Designing a nanobody against an archaeal ACT domain-containing protein

The target was an ACT domain-containing protein from Archaea, possibly a single domain of it. Its binding site comprised a helix rich in small residues, the flanking loops and neighbouring strands.

Target sequence: MHKVDVVKLDSKGRILIPIDIRKTLGLREGMYLLLVADSERNEVRLTPFIDSGVKLARITVGLKDAPGALARIAGILAEIGVDLLFSESRTIRRGEEAEWIAVADLTNCNLDLDTMKEKLLADGRAISVRIEVYK

Starting nanobody: QVQLQESGGGLVQPGGSLRLSCAASGSIFGIEFLGWYRQPPGKQREWVATIASNGETGYADSVKGRFAISRDNAKNTVYLQMNDLKPEDTAVYYCNALRIYRNSWGQGTQVTVSS

Modelled complex:
Amino acid sequence: MHKVDVVKLDSKGRILIPIDIRKTLGLREGMYLLLVADSERNEVRLTPFIDSGVKLARITVGLKDAPGALARIAGILAEIGVDLLFSESRTIRRGEEAEWIAVADLTNCNLDLDTMKEKLLADGRAISVRIEVYK
Amino acid sequence: QVQLQESGGGLVQPGGSLRLSCAASGSIFGIEFLGWYRQPPGKQREWVATIASNGETGYADSVKGRFAISRDNAKNTVYLQMNDLKPEDTAVYYCNALRIYRNSWGQGTQVTVSS
Repeated sequence: MHKVDVVKLDSKGRILIPIDIRKTLGLREGMYLLLVADSERNEVRLTPFIDSGVKLARITVGLKDAPGALARIAGILAEIGVDLLFSESRTIRRGEEAEWIAVADLTNCNLDLDTMKEKLLADGRAISVRIEVYK
Repeated sequence: QVQLQESGGGLVQPGGSLRLSCAASGSIFGIEFLGWYRQPPGKQREWVATIASNGETGYADSVKGRFAISRDNAKNTVYLQMNDLKPEDTAVYYCNALRIYRNSWGQGTQVTVSS
């Protein structure tokens, strides 16, 4: 059975998810939600994370636009215990440079950020790495 | 949600071949990265191979040219063809799916390479 309601954006672009929907979906204060905007459908999807208290980061990787480059990066991330919640790649310069952006859960990663960057640059063959932890 | 079960491990002589399978309890269509990892005796788990949703593959240097990863979305199965096996390939092999929310890992299958 679908729950339906109408909500109004305020002047800062906020909405209040109605309390009956929050209770039905188990949404609690402090939870992170993955927000994905689909401009073709004119929709926003919000997906709650199952585990609370997770350490989330945005990882941006510059890599050579070559076969297998992204698969190598993803393999290294999983090896070090990084969970990927969202990812998207785009070609910056075809045949030369691509960019990969991910929302990642670092909770089970036992490496500090500098060590993660070094591993992605070395073993992952990344051109550049930026890791920004969500507050 | 996706549960992974590895199979196909066993004892094989050096130079031999094995094909590992990883059956998923749900659809693997749309899972961006599927991979194989291994844990040699007394060592940390290490990356072996990854296949992206667009079919591109990546391999660890130690297995490049000998191992091939593939996926069959219709059967919800990921494969690892291992050729020219060496004693250093002895490990428990794990399947992994990187999906929205978290990684899903299988329980592992033992591969032993010895004469």

All structures and outcomes were computed rather than measured, each effect coming from a comparison of predicted interfaces. Numbering ran sequentially along each chain, without an antibody scheme. Each mutant was compared with its parent, the best design up to that point.

In the starting model, the binder's Phe33, Tyr37, Trp47, Thr50 and Leu98 covered the target helix from Leu70 to Glu79. Binder Asp61 formed salt bridges with target Arg72 and Arg125, while Asn103, in the binder's CDR3 loop, hydrogen-bonded to target Val82 and Asp83.

The mutant p.Glu32Gln + p.Ser53Ala + p.Ile100Gly was predicted to be tolerated, and the parent was kept. In CDR1, Gln32 preserved the hydrogen bond to target Ser87. CDR2 position 53 had no lasting contact with either side chain, and in CDR3, Ile100 had only grazed target Leu84 and Leu85, so there was probably little to lose.

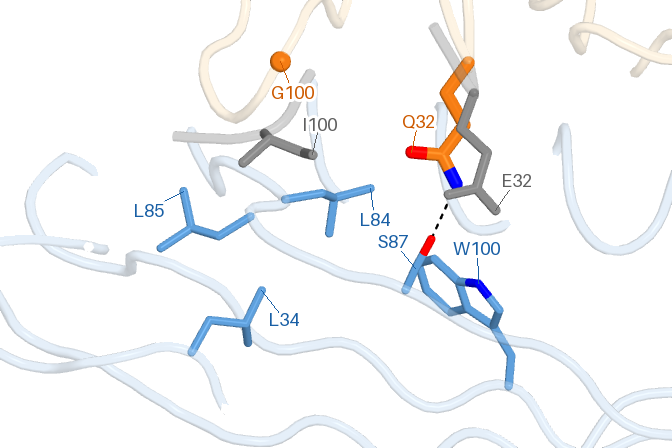
Binder p.Ile100Gly and p.Glu32Gln near target Leu84, Leu85 and Ser87, with old side chains gray, new ones orange and target residues blue. In every panel, a dashed line is a polar contact in that particular model; only those that persist from model to model count as bonds in the text.

With p.Phe33Leu + p.Asn96Phe + p.Arg99Pro, predicted binding was reduced. Phe33 in CDR1 had rested against target Leu70, Ala71, Ala74 and Leu84, whereas the two CDR3 residues made marginal contact. The mutant could not be placed reliably. Leucine may have covered that hydrophobic patch less well, but no single substitution could be blamed.

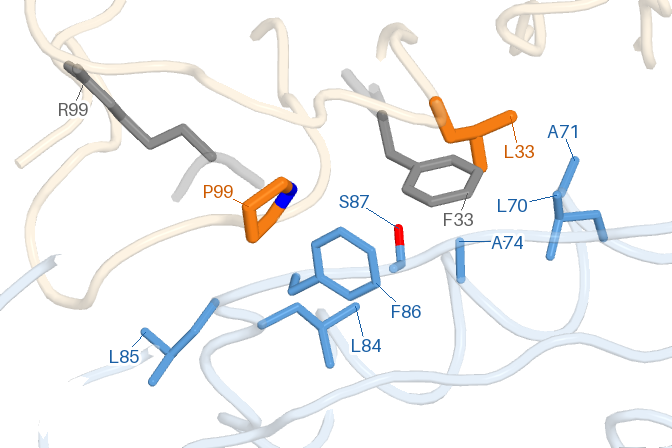
Binder p.Phe33Leu and p.Arg99Pro with target Leu70, Ala71, Ala74 and Leu84.

The substitution p.Leu98Arg was predicted to be severely damaging. Leu98 in CDR3 had packed against target Ala78 and Leu84, and with arginine the model found no convincing arrangement. A long, charged side chain was probably hard to accommodate among these nonpolar groups.

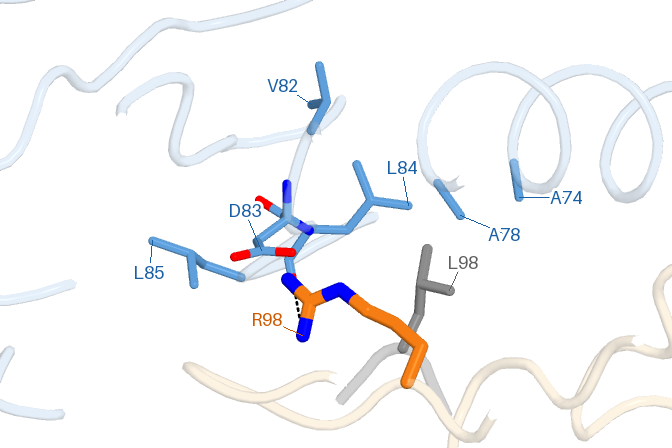
Binder p.Leu98Arg with target Ala74, Ala78 and Leu84.

On its own, p.Glu32Gln left predicted binding unchanged and was not adopted. Acid and amide both hydrogen-bonded to target Ser87, suggesting that the charge was unnecessary. A bond from binder Glu56 to the backbone of target Gly68 disappeared without evident cost.

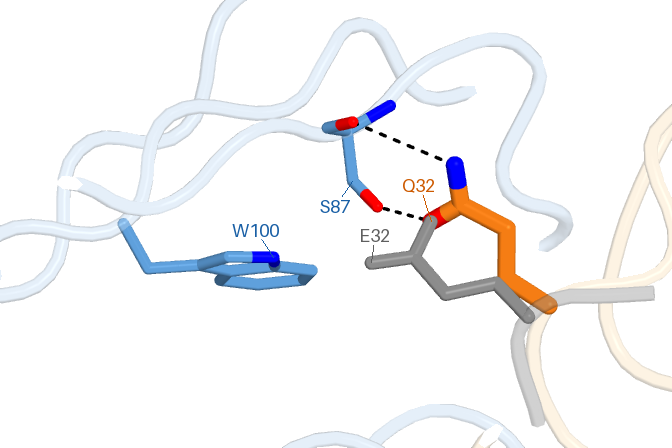
Binder p.Glu32Gln with target Ser87 and Trp100.

The p.Leu98Gln mutant was predicted to bind more tightly and became the parent. Glutamine gave up packing against target Leu84 but kept Ala78, and it both lay against Ala74 and hydrogen-bonded to that residue's backbone. A neutral amide apparently suited this spot because even a surface of nonpolar side chains can offer polar backbone atoms.

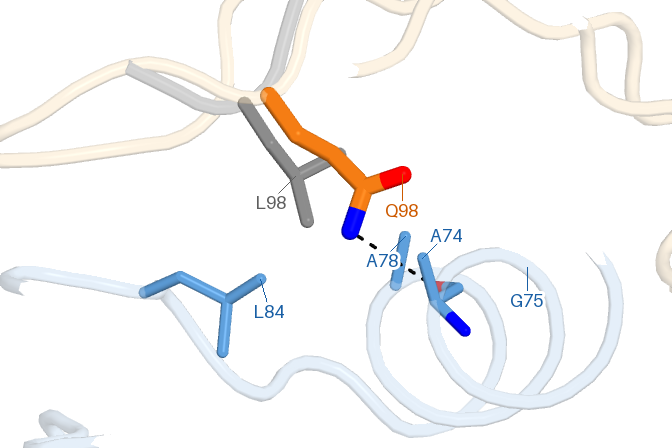
Binder p.Leu98Gln with target Ala74, Gly75, Ala78 and Leu84.

By the model, p.Phe33Arg + p.Thr57Met + p.Arg99Tyr was far less likely to bind. Binder Thr57 and Arg99 had only brushed the target, while Phe33 had covered target Leu70, Ala71 and Ala74. No dependable complex emerged. Putting a charge on that hydrophobic patch was a plausible cause, although it was not tested alone.

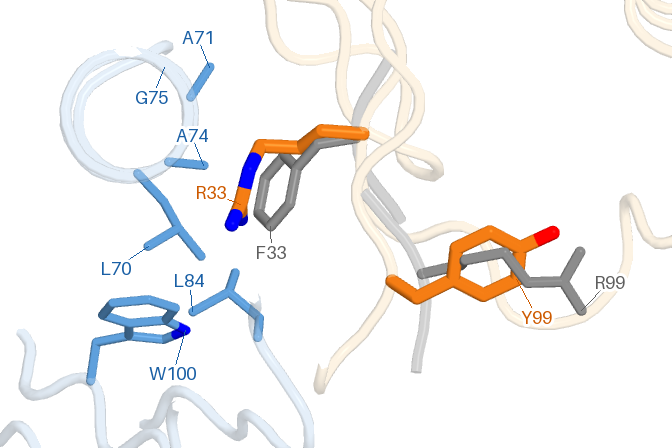
Binder p.Phe33Arg and p.Arg99Tyr, superimposed on the parent's pose, with target Leu70, Ala71, Ala74 and Leu84.

The substitution p.Asn96Ser was predicted to be harmless, and the parent stayed. The shorter serine lost a faint CDR3 contact with target Ala78, and binder Arg102 settled against target Asp83, with no net effect.

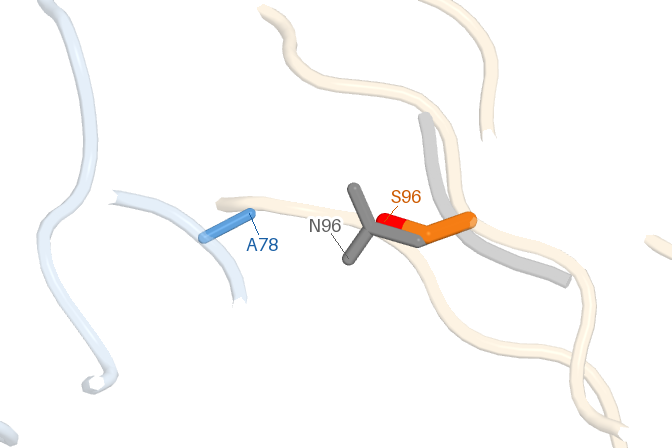
Binder p.Asn96Ser with target Ala78.

Predicted binding was improved by p.Thr57Ala, which joined Gln98 in the parent. Threonine and alanine at this CDR2 position both merely skimmed target Gly68 and Ala71, so the local contacts did not explain the gain. Elsewhere, binder Tyr101 acquired packing against target Phe49.

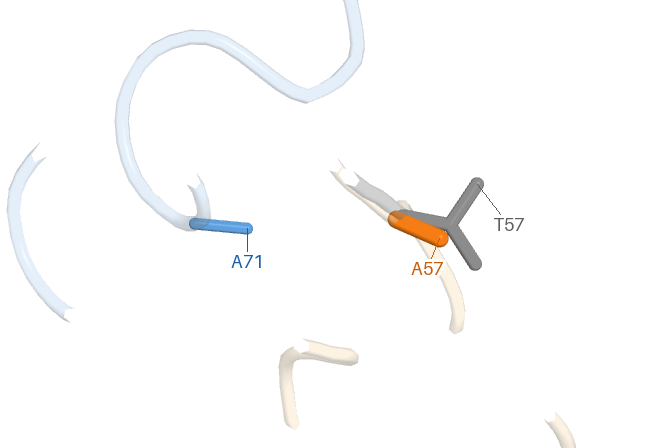
Binder p.Thr57Ala with target Ala71.

The reversion p.Gln98Leu was predicted to be harmful. Leucine returned to target Leu84, losing the hydrogen bond to Ala74 and the packing against Ala74 and Ala78. The preference for glutamine thus held in a second background.

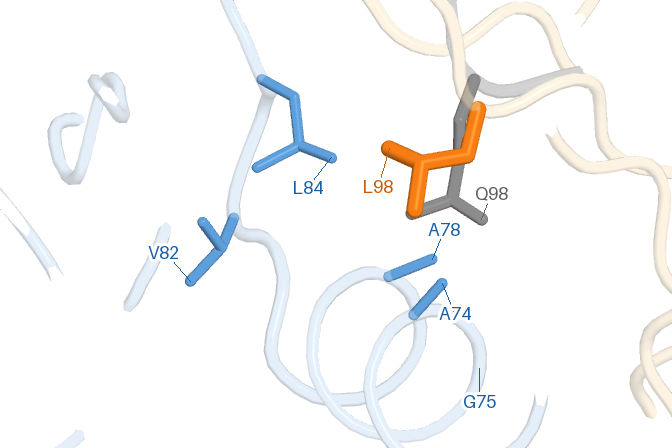
Binder p.Gln98Leu with target Ala74, Ala78 and Leu84.

With p.Asn103Phe, predicted binding was greatly reduced. The asparagine side chain had hydrogen-bonded to target Asp83 and the backbone of Val82. Phenylalanine kept its own backbone bond to Asp83 and leaned on that residue, but its ring could replace neither side-chain bond. Binder Gln98 also lost its packing against the helix, suggesting that the disturbance spread through CDR3.

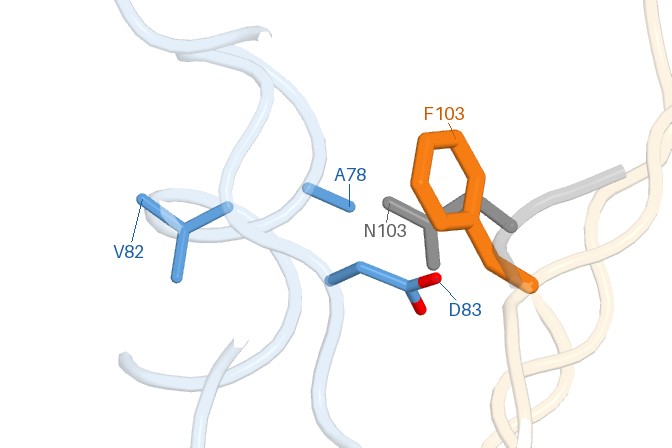
Binder p.Asn103Phe with target Ala78, Val82 and Asp83.

The p.Asn103His mutant was predicted to bind more weakly. Histidine packed against target Ala78 and Asp83 and still bonded to Asp83 through its side chain, but the Val82 bond and its backbone bond to Asp83 were gone. Binder Gln98 also shifted from target Ala74 and Ala78 to Leu84. Polarity alone seemed insufficient without a suitable shape.

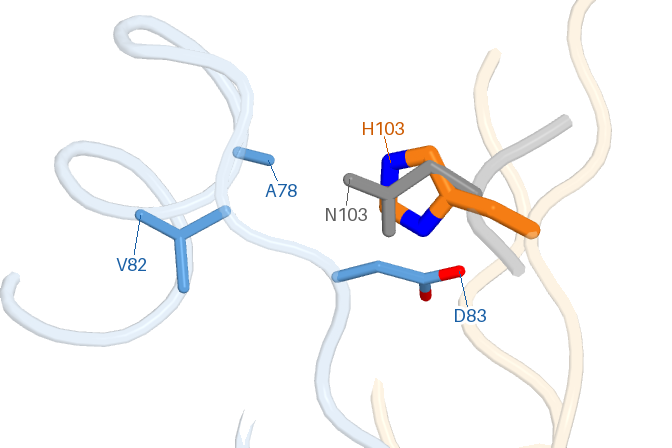
Binder p.Asn103His with target Ala78, Val82 and Asp83.

The substitution p.Gln98Met was predicted to be damaging. Methionine packed broadly, against target Ala74, Leu77, Ala78 and Leu84, but could not donate a hydrogen bond to the Ala74 backbone. Together with the leucine results, this implied that the bond was worth more here than extra hydrophobic contact.

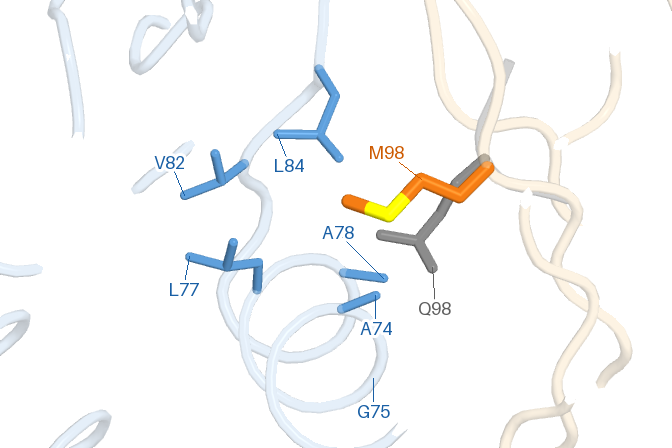
Binder p.Gln98Met with target Ala74, Leu77, Ala78 and Leu84.

The p.Arg102Met mutant was predicted to bind far more weakly. Arg102 in CDR3 had made only glancing contact with target Asp83, and methionine made similarly little with Leu84. Binder Asn103 lost its backbone bond to Asp83, and binder Tyr101 moved from target Phe49 to Leu34. The direct contacts hardly explained so large an effect, though a positive charge near Asp83 may have helped position the loop.

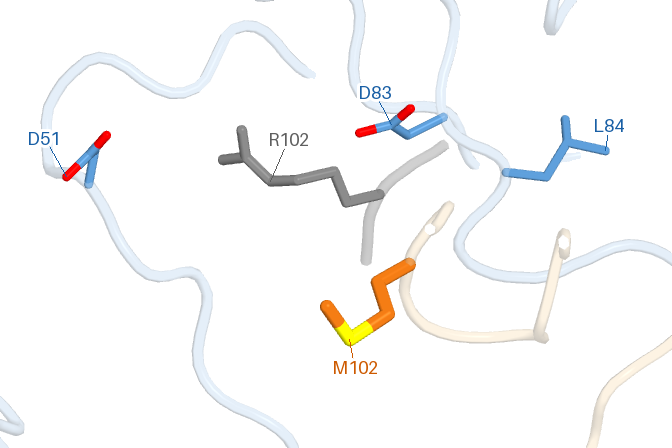
Binder p.Arg102Met with target Asp51, Asp83 and Leu84.

The combination p.Thr50Ser + p.Arg99Lys + p.Asn103Thr was predicted to be very harmful. Ser50 in CDR2 still met target Ala71, and Lys99, like arginine, scarcely reached target Leu84. Thr103 kept the bonds to target Asp83 but lost the one to Val82. That loss echoed the phenylalanine and histidine mutants, although the accompanying substitutions may have contributed.

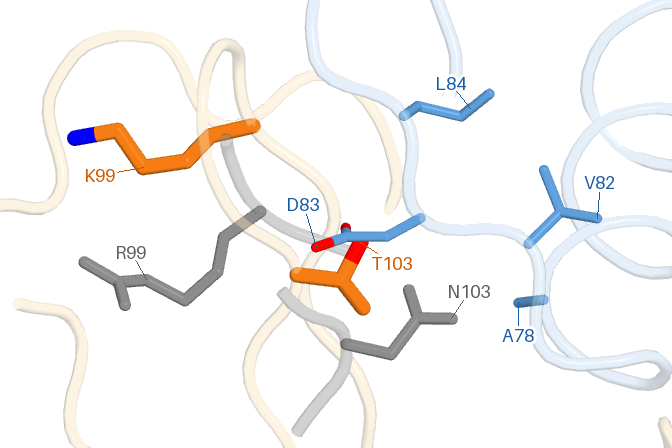
Binder p.Asn103Thr and p.Arg99Lys with target Val82, Asp83 and Leu84.

The combination p.Tyr59Met + p.Arg99Gly + p.Asn103Gln was predicted to be advantageous and became the parent. Met59 in CDR2 kept its backbone bond to target Arg72, and Gly99 lay at the fringe of target Leu84 and Leu85. Gln103 preserved asparagine's hydrogen bonds and added packing against target Ala78. Binder Arg102 gained packing and a salt bridge with target Asp83, and binder Phe29 met target Arg45, while binder Tyr101 left target Phe49. Glycine may have let CDR3 adjust, but the gain could be assigned only to the set.

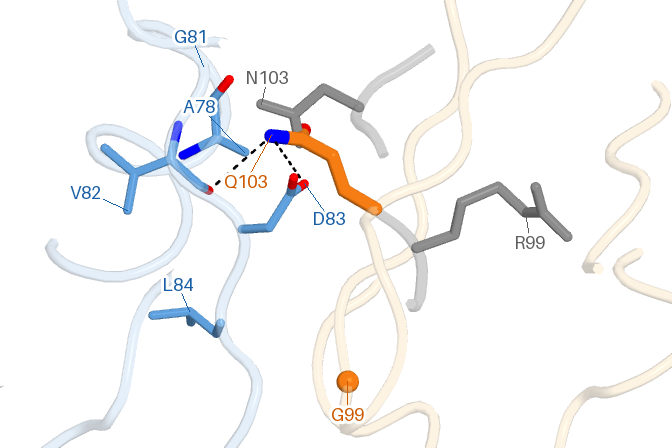
Binder p.Asn103Gln and p.Arg99Gly with target Ala78, Val82, Asp83 and Leu84.

After the reversion p.Gln103Asn, predicted binding was unchanged, and the parent kept Gln103. Asparagine made the same hydrogen bonds while packing against target Asp83 instead of Ala78. Binder Tyr37 picked up Ala78, and binder Arg102 lost its salt bridge to Asp83. Neither glutamine nor that bridge therefore seemed necessary for the preceding gain.

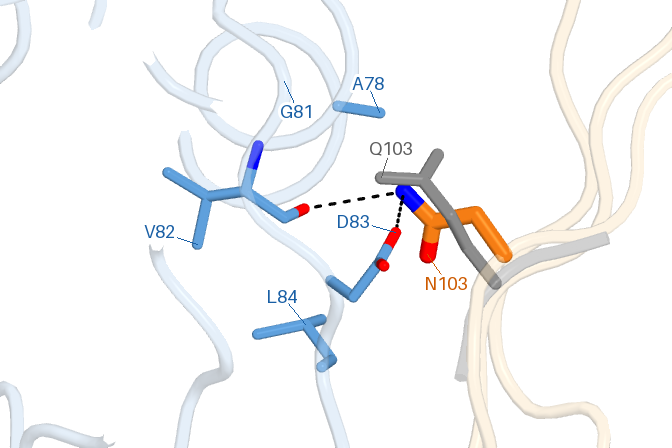
Binder p.Gln103Asn with target Ala78, Val82 and Asp83.

The best design overall carried p.Thr57Ala + p.Tyr59Met + p.Leu98Gln + p.Arg99Gly + p.Asn103Gln. It was predicted to bind far more tightly than the starting nanobody, with moderate confidence in the modelled interface.

Final sequence: QVQLQESGGGLVQPGGSLRLSCAASGSIFGIEFLGWYRQPPGKQREWVATIASNGEAGMADSVKGRFAISRDNAKNTVYLQMNDLKPEDTAVYYCNAQGIYRQSWGQGTQVTVSS

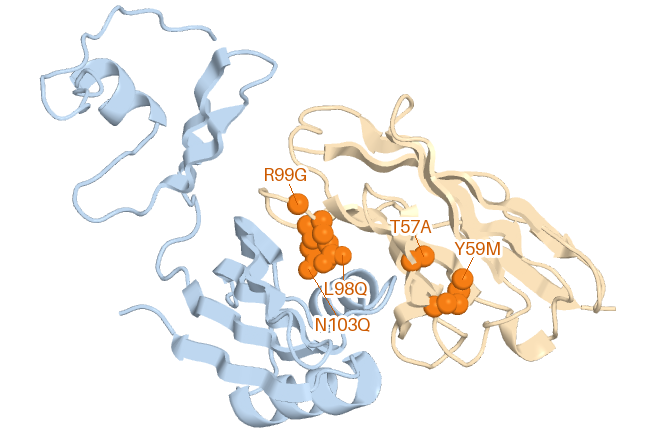
The whole final complex, with the target pale blue, the binder pale orange and side chains differing from the start as orange spheres.

The predictions favored a binder that covered the target helix with the aromatic residues Phe33, Tyr37 and Trp47, although none of these was tested alone. Around them, binder Asp61 paired with target Arg125, alanine was preferred to threonine at binder position 57, and positions 32, 53, 96 and 100 each tolerated a change.

The clearest predicted preferences lay in CDR3. They were for glutamine at 98, bonding to the backbone of target Ala74; asparagine or glutamine at 103, bonding to target Val82 and Asp83; and arginine at 102, which in the final model bridged to target Asp51, Asp83 and Asp105. The predictions disfavored arginine or hydrophobic side chains at binder position 98, rings at 103, methionine at 102, and both combinations that removed Phe33. Above all, they favored neutral amides able to reach the target's backbone, beside a positive charge facing its acidic patch.